Designing a nanobody against a DUF3240 domain-containing protein

The starting design is this nanobody (VHH): EVQLVESGGGVVQPGGSLRLSCAASGFTFRYYELSWVRQAPGKGPEWVSSISGLDGGTLYADSVKGRFTISRDNSKNTLYLQMNSLRPEDTALYYCARDVDYDEDGGFSGYIDHSSQGTLVTVSS

Its target is a DUF3240 domain-containing protein: MAMHVVLIVEVEGLKSKEAFEKHLKKEGFMPILDEEFAYEGDTSTHLFSTRAFILEVTEKGLKKSGFNACKIMFQVGENPMEAYLYNLEKDIFEEVKL

Folding the sequences together gives this model.
């Protein structure tokens, strides 16, 4: 059964919202109408694989645009909401507590 | 394009060792859990081991615990399986896979998103 994903992006210094959102749309994450930096999509795979995909897609989109800082939150189906902060020194999203 | 390419199989005597490698491309390796799966002649696939991308946590099927070690090198996008104390029952086609759905009892629930072609390991006197 497919699970619905809601992704909230808190970004600073994004140089091209268009480039970022083009990448997210390409990967199946559509902007939520009348909301900035909120996206939705569906997944047909398991939670941990979906998590990896969300992190990968978001990172690639941020890098296509350029950015200074980013924190994301997302919920996959009815699983608990998760949050990640991009660590620029390590070049990776790291889990943070909500 | 997601690709997984394995190597390192061969023929070895019981008690011997082999190290398998799996080179990955086309995806952000460090975010994904990766697994080794094997299929003995005439049998269904059997989950062997998995390693998490984020926290490096490892899991092993009971049949290989203490003898096999899974590892990854994120700087080389490479997954490894060190197989020690090999037994004839370890003879199988070994392949690496992404997004494998397994249960903690070592059962293979059937989902594989992407996998390699496989490398044959034969343990024989």
């Amino acid at each position: 059964m497919a699970m619905h994903v809601v992704l909230i992006v808190e970004v600073e210094g994004l140089k091209s919202k268009e480039a970022f959102e083009k990448h997210l749309k390409k990967e199946g994450f559509m902007p939520i109408l009348d909301e900035e930096f909120a996206y939705e999509g569906d997944t047909s795979t398991h939670l941990f694989s979906t998590r990896a995909f969300i992190l990968e897609v978001t990172e690639k989109g941020l890098k296509k645009s350029g950015f200074n800082a980013c924190k994301i939150m997302f919920q996959v189906g009815e699983n608990p909401m998760e949050a990640y902060l991009y660590n620029l020194e390590k070049d990776i999203f790291e889990e943070v507590k909500l | 394009e997601v690709q997984l390419v394995e190597s390192g199989g061969g023929v070895v005597q019981p008690g011997g060792s082999l190290r398998l490698s799996c080179a990955a491309s086309g995806f952000t390796f460090r975010y994904y859990e990766l697994s080794w799966v094997r299929q003995a002649p005439g049998k269904g696939p059997e989950w062997v081991s998995s390693i998490s991308g984020l926290d490096g946590g490892t899991l092993y099927a009971d049949s290989v615990k203490g003898r096999f070690t899974i590892s990854r090198d994120n700087s080389k996008n490479t997954l490894y399986l060190q197989m020690n104390s090999l037994r004839p029952e370890d003879t199988a086609l070994y392949y690496c896979a992404r997004d494998v759905d397994y249960d903690e009892d070592g059962g293979f629930s059937g989902y594989i998103d992407h996998s390699s072609q496989g490398t044959l390991v034969t343990v024989s006197s």

The nanobody sits against a helical stretch of the target and the neighbouring strands. Binder Y31 reaches both, while T28 and Y32 hydrogen-bond to target E56 and binder R30 forms a salt bridge with target E59. Binder L54 rests on target L55 and Y84, and binder D99, D101 and Y111 meet target S49, H46 and T45, respectively.

All structures and outcomes here are computed predictions, not laboratory measurements. Numbering is sequential along each chain, not by an antibody scheme. Each trial edits the incumbent, the best binder so far.

1. Q: What does L54→Y do? A: It is predicted to destabilize the complex. Leucine lies against target L55 and Y84, whereas the tyrosine variant cannot be placed reliably. The larger ring may fit this hydrophobic patch poorly.

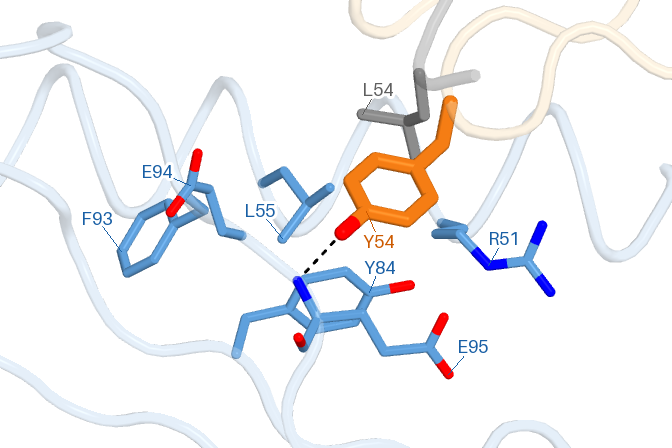
L54→Y, with the old side chain gray, the new one orange, and target residues including L55, Y84 and F93 blue. Dashes in these pictures mark polar contacts in a single prediction; the text follows the consensus of the predictions, so the two can differ.

2. Q: How do S52→R and D101→Y fare together? A: The pair scores above the incumbent and is carried forward. Binder R52 grazes target F48, where serine had no steady contact, and Y101 lies against target H46 as aspartate did. Binder L54 also gains target I92. Added packing may help, but neither edit can be credited alone.

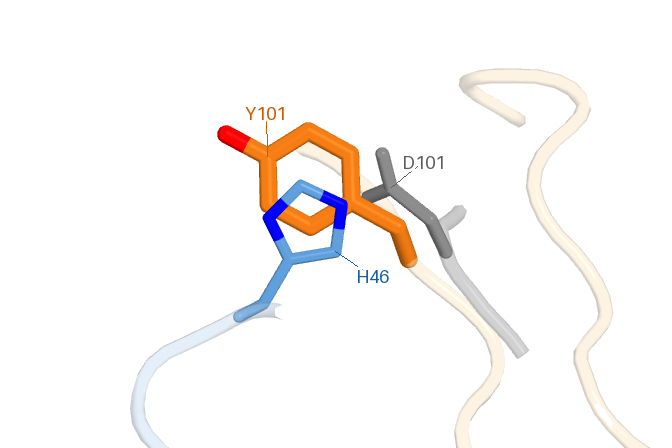
D101→Y beside target H46.

3. Q: What follows from R30→K? A: The edit is predicted to be beneficial and is kept. In this incumbent, arginine only leans on target I92. Lysine retains that contact, forms salt bridges with target E59 and D91, and hydrogen-bonds to the D91 backbone. These gains plausibly outweigh the like charge of nearby target K63.

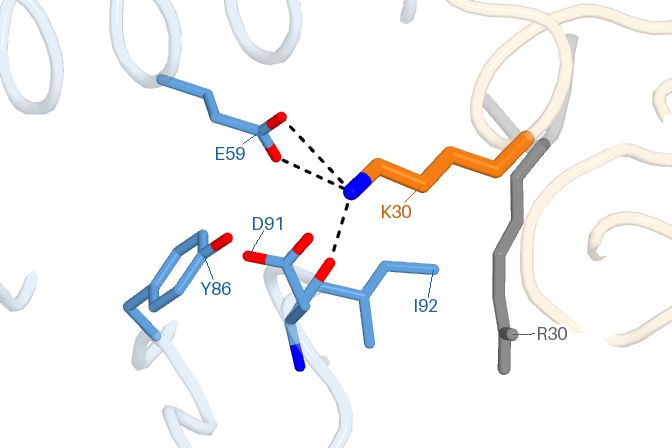
R30→K among target E59, Y86, D91 and I92.

4. Q: What happens with T28→H and L54→Y? A: They are predicted to destabilize the complex greatly. Threonine hydrogen-bonds to target E56 and leucine fits against target L55, Y84 and I92, but the variant has no dependable pose to compare. L54→Y was already unfavorable alone, and histidine's share is unknown.

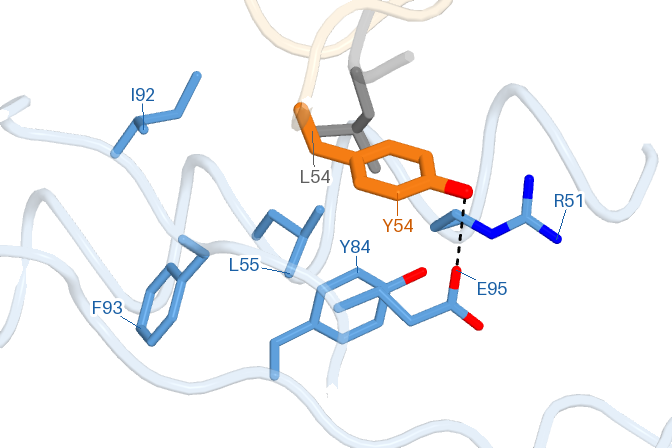
L54→Y near target L55, Y84 and I92.

5. Q: How does Y32→R with Y101→L compare? A: It scores below the incumbent. Arginine keeps contact with target A52, replaces tyrosine's packing and hydrogen bond at target E56 with a salt bridge, and hydrogen-bonds to target S49. Leucine still meets target H46, but binder Y31 loses its packing against target E59. The new polar contacts may not repay the lost packing.

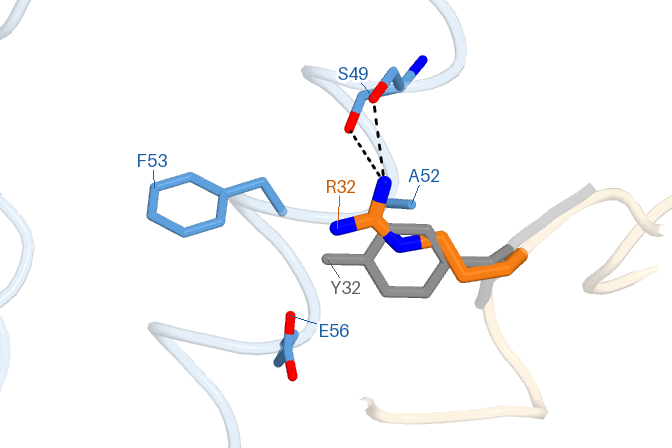
Y32→R with target S49, A52, F53 and E56.

6. Q: What comes of T28→I and L54→T? A: The combination is predicted to be deleterious. Isoleucine keeps the backbone hydrogen bond and packing at target E56 and reaches target K60, but lacks the hydroxyl for threonine's side-chain bond. Binder T54 only brushes target L55, losing Y84 and I92. Either loss could matter.

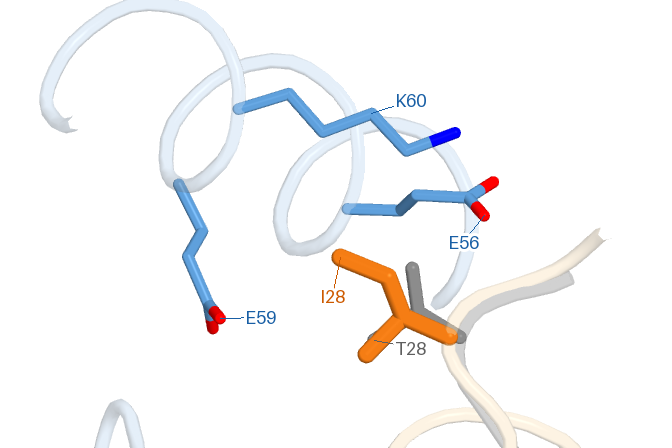
T28→I beside target E56, E59 and K60.

7. Q: What is the effect of Y31→I and L54→Q? A: The variant scores far below the incumbent and has no reliable pose. Tyrosine had spanned target A52, L55, E56, E59, I92 and F93, hydrogen-bonding to E59 and the F93 backbone. Isoleucine lacks its reach and hydroxyl, while glutamine brings polarity to leucine's hydrophobic patch. Both may contribute.

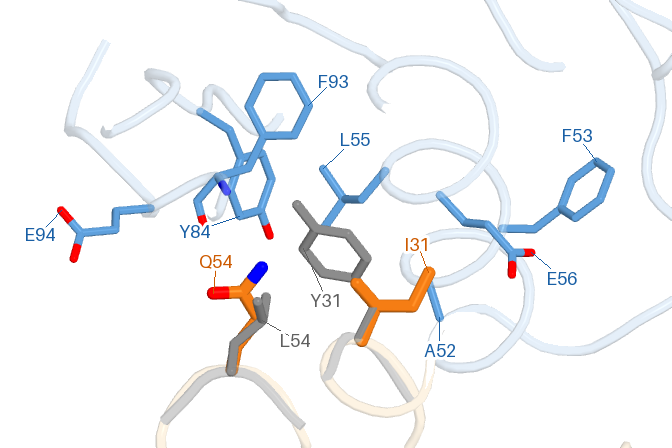
Y31→I and L54→Q laid onto the earlier design's pose, near target A52, L55, E56, Y84 and F93.

8. Q: What do G110→M and Y111→D do? A: They are predicted to stabilize the complex and join the incumbent. Position 110 has no steady target contact before or after, and aspartate gives up tyrosine's faint touch on target T45 and H46. The contacts do not explain the gain.

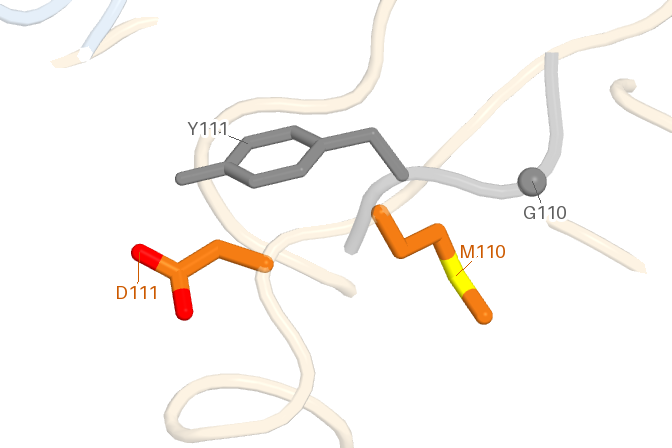
G110→M and Y111→D, with the unedited binder laid onto the variant's pose and no target residue close enough to draw.

9. Q: How do K30→N and Y32→M fare? A: Together they are predicted to be strongly deleterious, and no trustworthy pose emerges. Neutral asparagine cannot reproduce lysine's salt bridges to target E59 and D91. Methionine lacks the ring and hydroxyl that tyrosine presents to target A52 and E56. The two effects cannot be separated here.

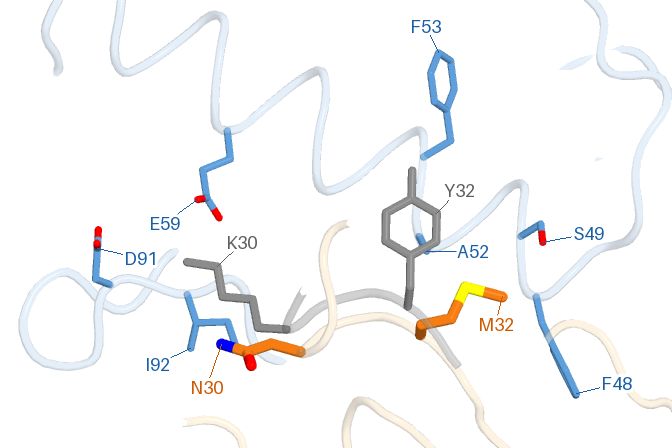
K30→N and Y32→M near target A52, E59, D91 and I92.

10. Q: What does D99→H change? A: The design scores below the incumbent. Both side chains touch and hydrogen-bond to target S49, so the contacts leave the drop unexplained. Aspartate's smaller size or negative charge may matter.

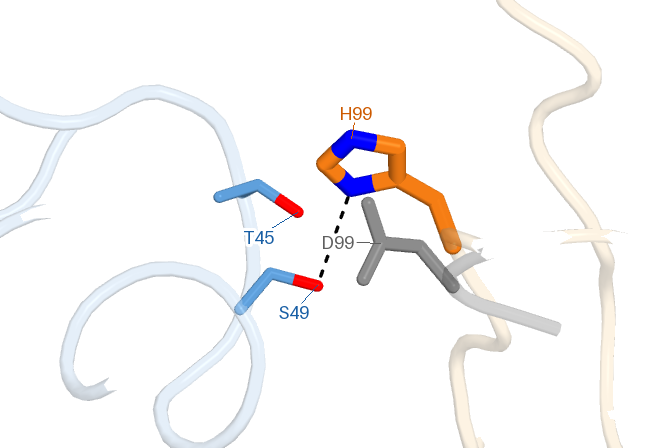
D99→H beside target T45 and S49.

11. Q: What about T28→H with D99→Y? A: A large destabilization is predicted, with the binder's placement uncertain. Rings replace the small polar groups that bonded to target E56 and S49. Crowding is one possible cause, though neither edit is isolated.

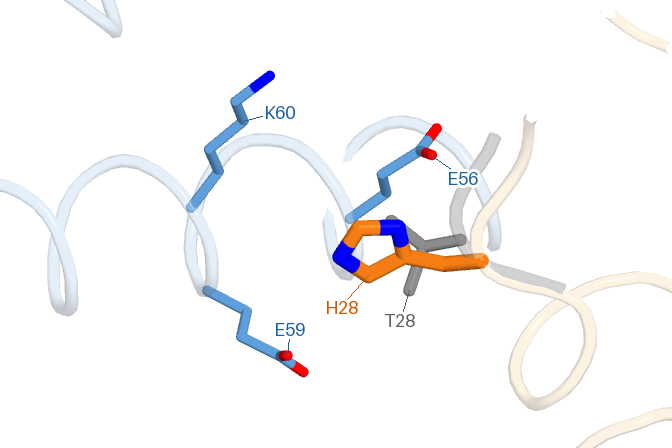
T28→H near target E56, E59 and K60.

12. Q: How does Y32→L compare? A: It scores far below the incumbent, without a dependable pose. Tyrosine lay against target A52 and E56 and hydrogen-bonded to the latter. Since this edit stands alone, it suggests that hydrophobicity is not enough at position 32.

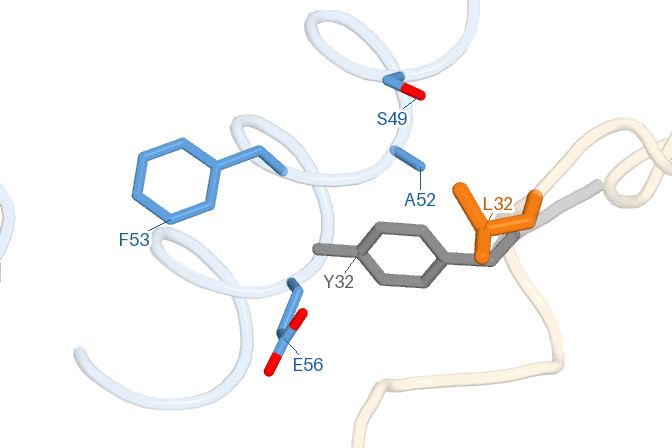
Y32→L with target S49, A52, F53 and E56.

13. Q: What follows from K30→R and Y32→W? A: The pair is predicted to be deleterious. Arginine here matches lysine's contacts, so those salt bridges are not unique to lysine. Tryptophan keeps tyrosine's contacts and adds target S49 and F53, while binder D99 loses its packing against S49. The larger ring may intrude on its neighbour, although arginine could share the cost.

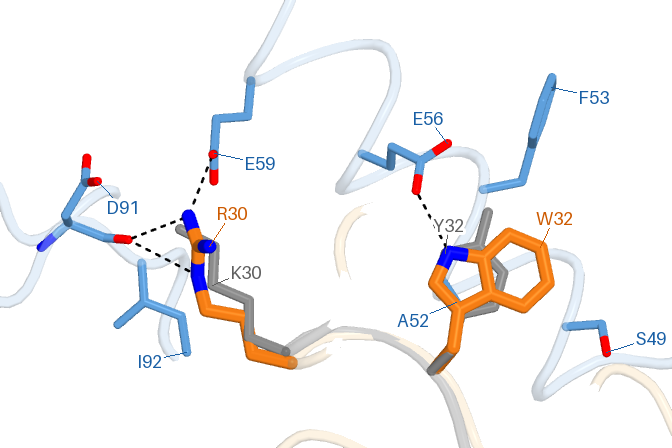
K30→R and Y32→W among target S49, F53, E56, E59 and D91.

14. Q: What happens with L54→I and Y101→D? A: They are predicted to destabilize the complex. Isoleucine holds target L55 but loses Y84 and I92, perhaps because it branches closer to the backbone. Aspartate keeps target H46 but lacks the hydrogen bonds that binder Y101 now makes to target T45 and S49. Either change could account for the result.

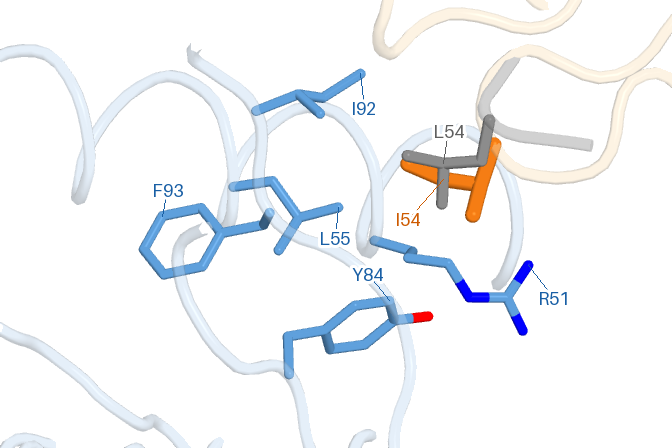
L54→I near target L55, Y84 and I92.

15. Q: What comes of Y32→L with L54→D? A: The variant scores far below the incumbent and cannot be positioned with confidence. Y32→L, which removes the hydroxyl facing target E56, was very costly alone. A charge beside target L55, Y84 and I92 is probably unhelpful too, but this trial cannot establish that.

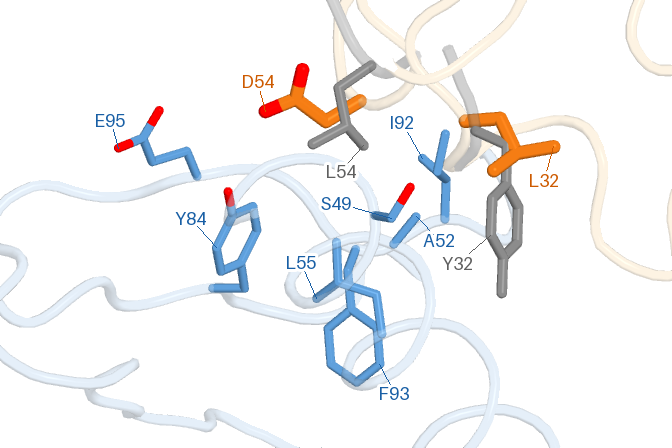
Y32→L and L54→D with target A52, L55, Y84 and I92.

16. Q: How do K30→R and L54→F fare? A: They are predicted to be strongly deleterious. Arginine keeps the salt bridge to target E59 but loses the one to D91. Phenylalanine meets target L55 and Y84 but misses I92. Both edits preserve general chemistry, which suggests that shape matters in at least one of these positions.

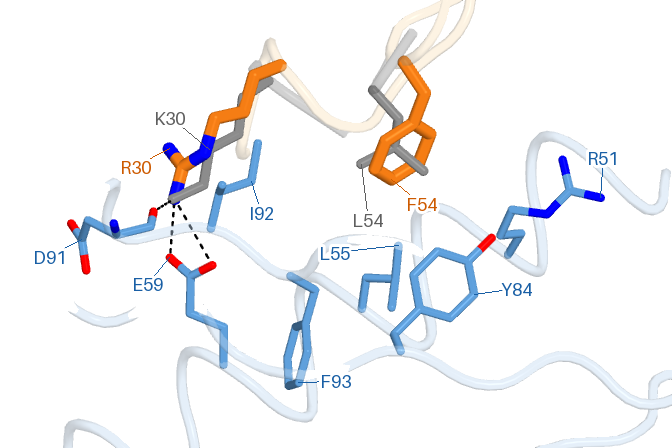
K30→R and L54→F among target L55, E59, Y84, D91 and I92.

17. Q: What does Y32→R do alone? A: It is predicted to destabilize the complex greatly. Arginine touches target A52, bonds to the target S49 backbone and forms a salt bridge with target E56. However, tyrosine's packing on E56 disappears, and binder Y31 again loses its packing on target E59. Pairing charges appears a poor substitute for the ring's fit.

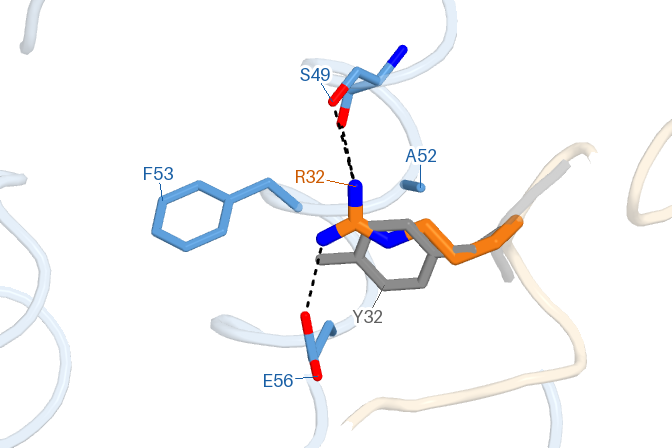
Y32→R beside target S49, A52, F53 and E56.

The best design comes from trial 8 and carries R30→K, S52→R, D101→Y, G110→M and Y111→D. It scores far above the start, and its interface is predicted with confidence.

Its sequence is: EVQLVESGGGVVQPGGSLRLSCAASGFTFKYYELSWVRQAPGKGPEWVSSIRGLDGGTLYADSVKGRFTISRDNSKNTLYLQMNSLRPEDTALYYCARDVYYDEDGGFSMDIDHSSQGTLVTVSS

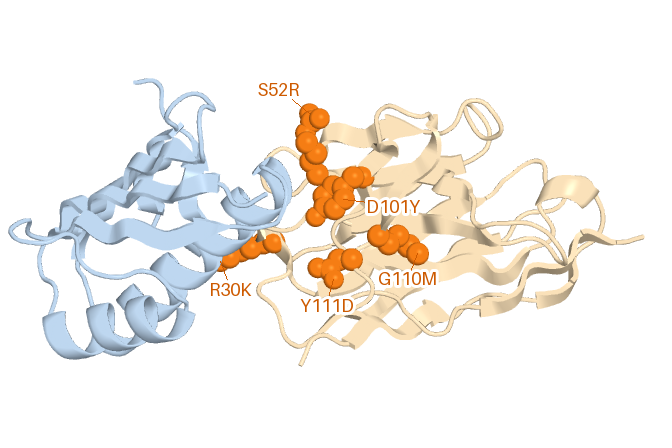
The whole final complex, with the target pale blue, the binder pale orange and side chains that differ from the start as orange spheres.

Against this target, the predictions favor tyrosines at binder positions 31 and 32, the first spanning helix and strand, the second lying on target A52 and E56. They favor lysine at 30, facing target E59 and D91, and leucine at 54, fitted against target L55, Y84 and I92. Small hydrogen-bonding side chains suit position 28 (threonine, to target E56) and position 99 (aspartate, to target S49), while tyrosine at 101 reaches target T45, H46 and S49. Single edits support the choices at 30, 32, 54 and 99, and the others rest on contacts and paired edits.

The predictions disfavor replacing binder Y32, even to gain a salt bridge or extra contacts. Designs with rings at 28 or 99, or with aromatic, polar or differently branched side chains at 54, also score below their incumbents.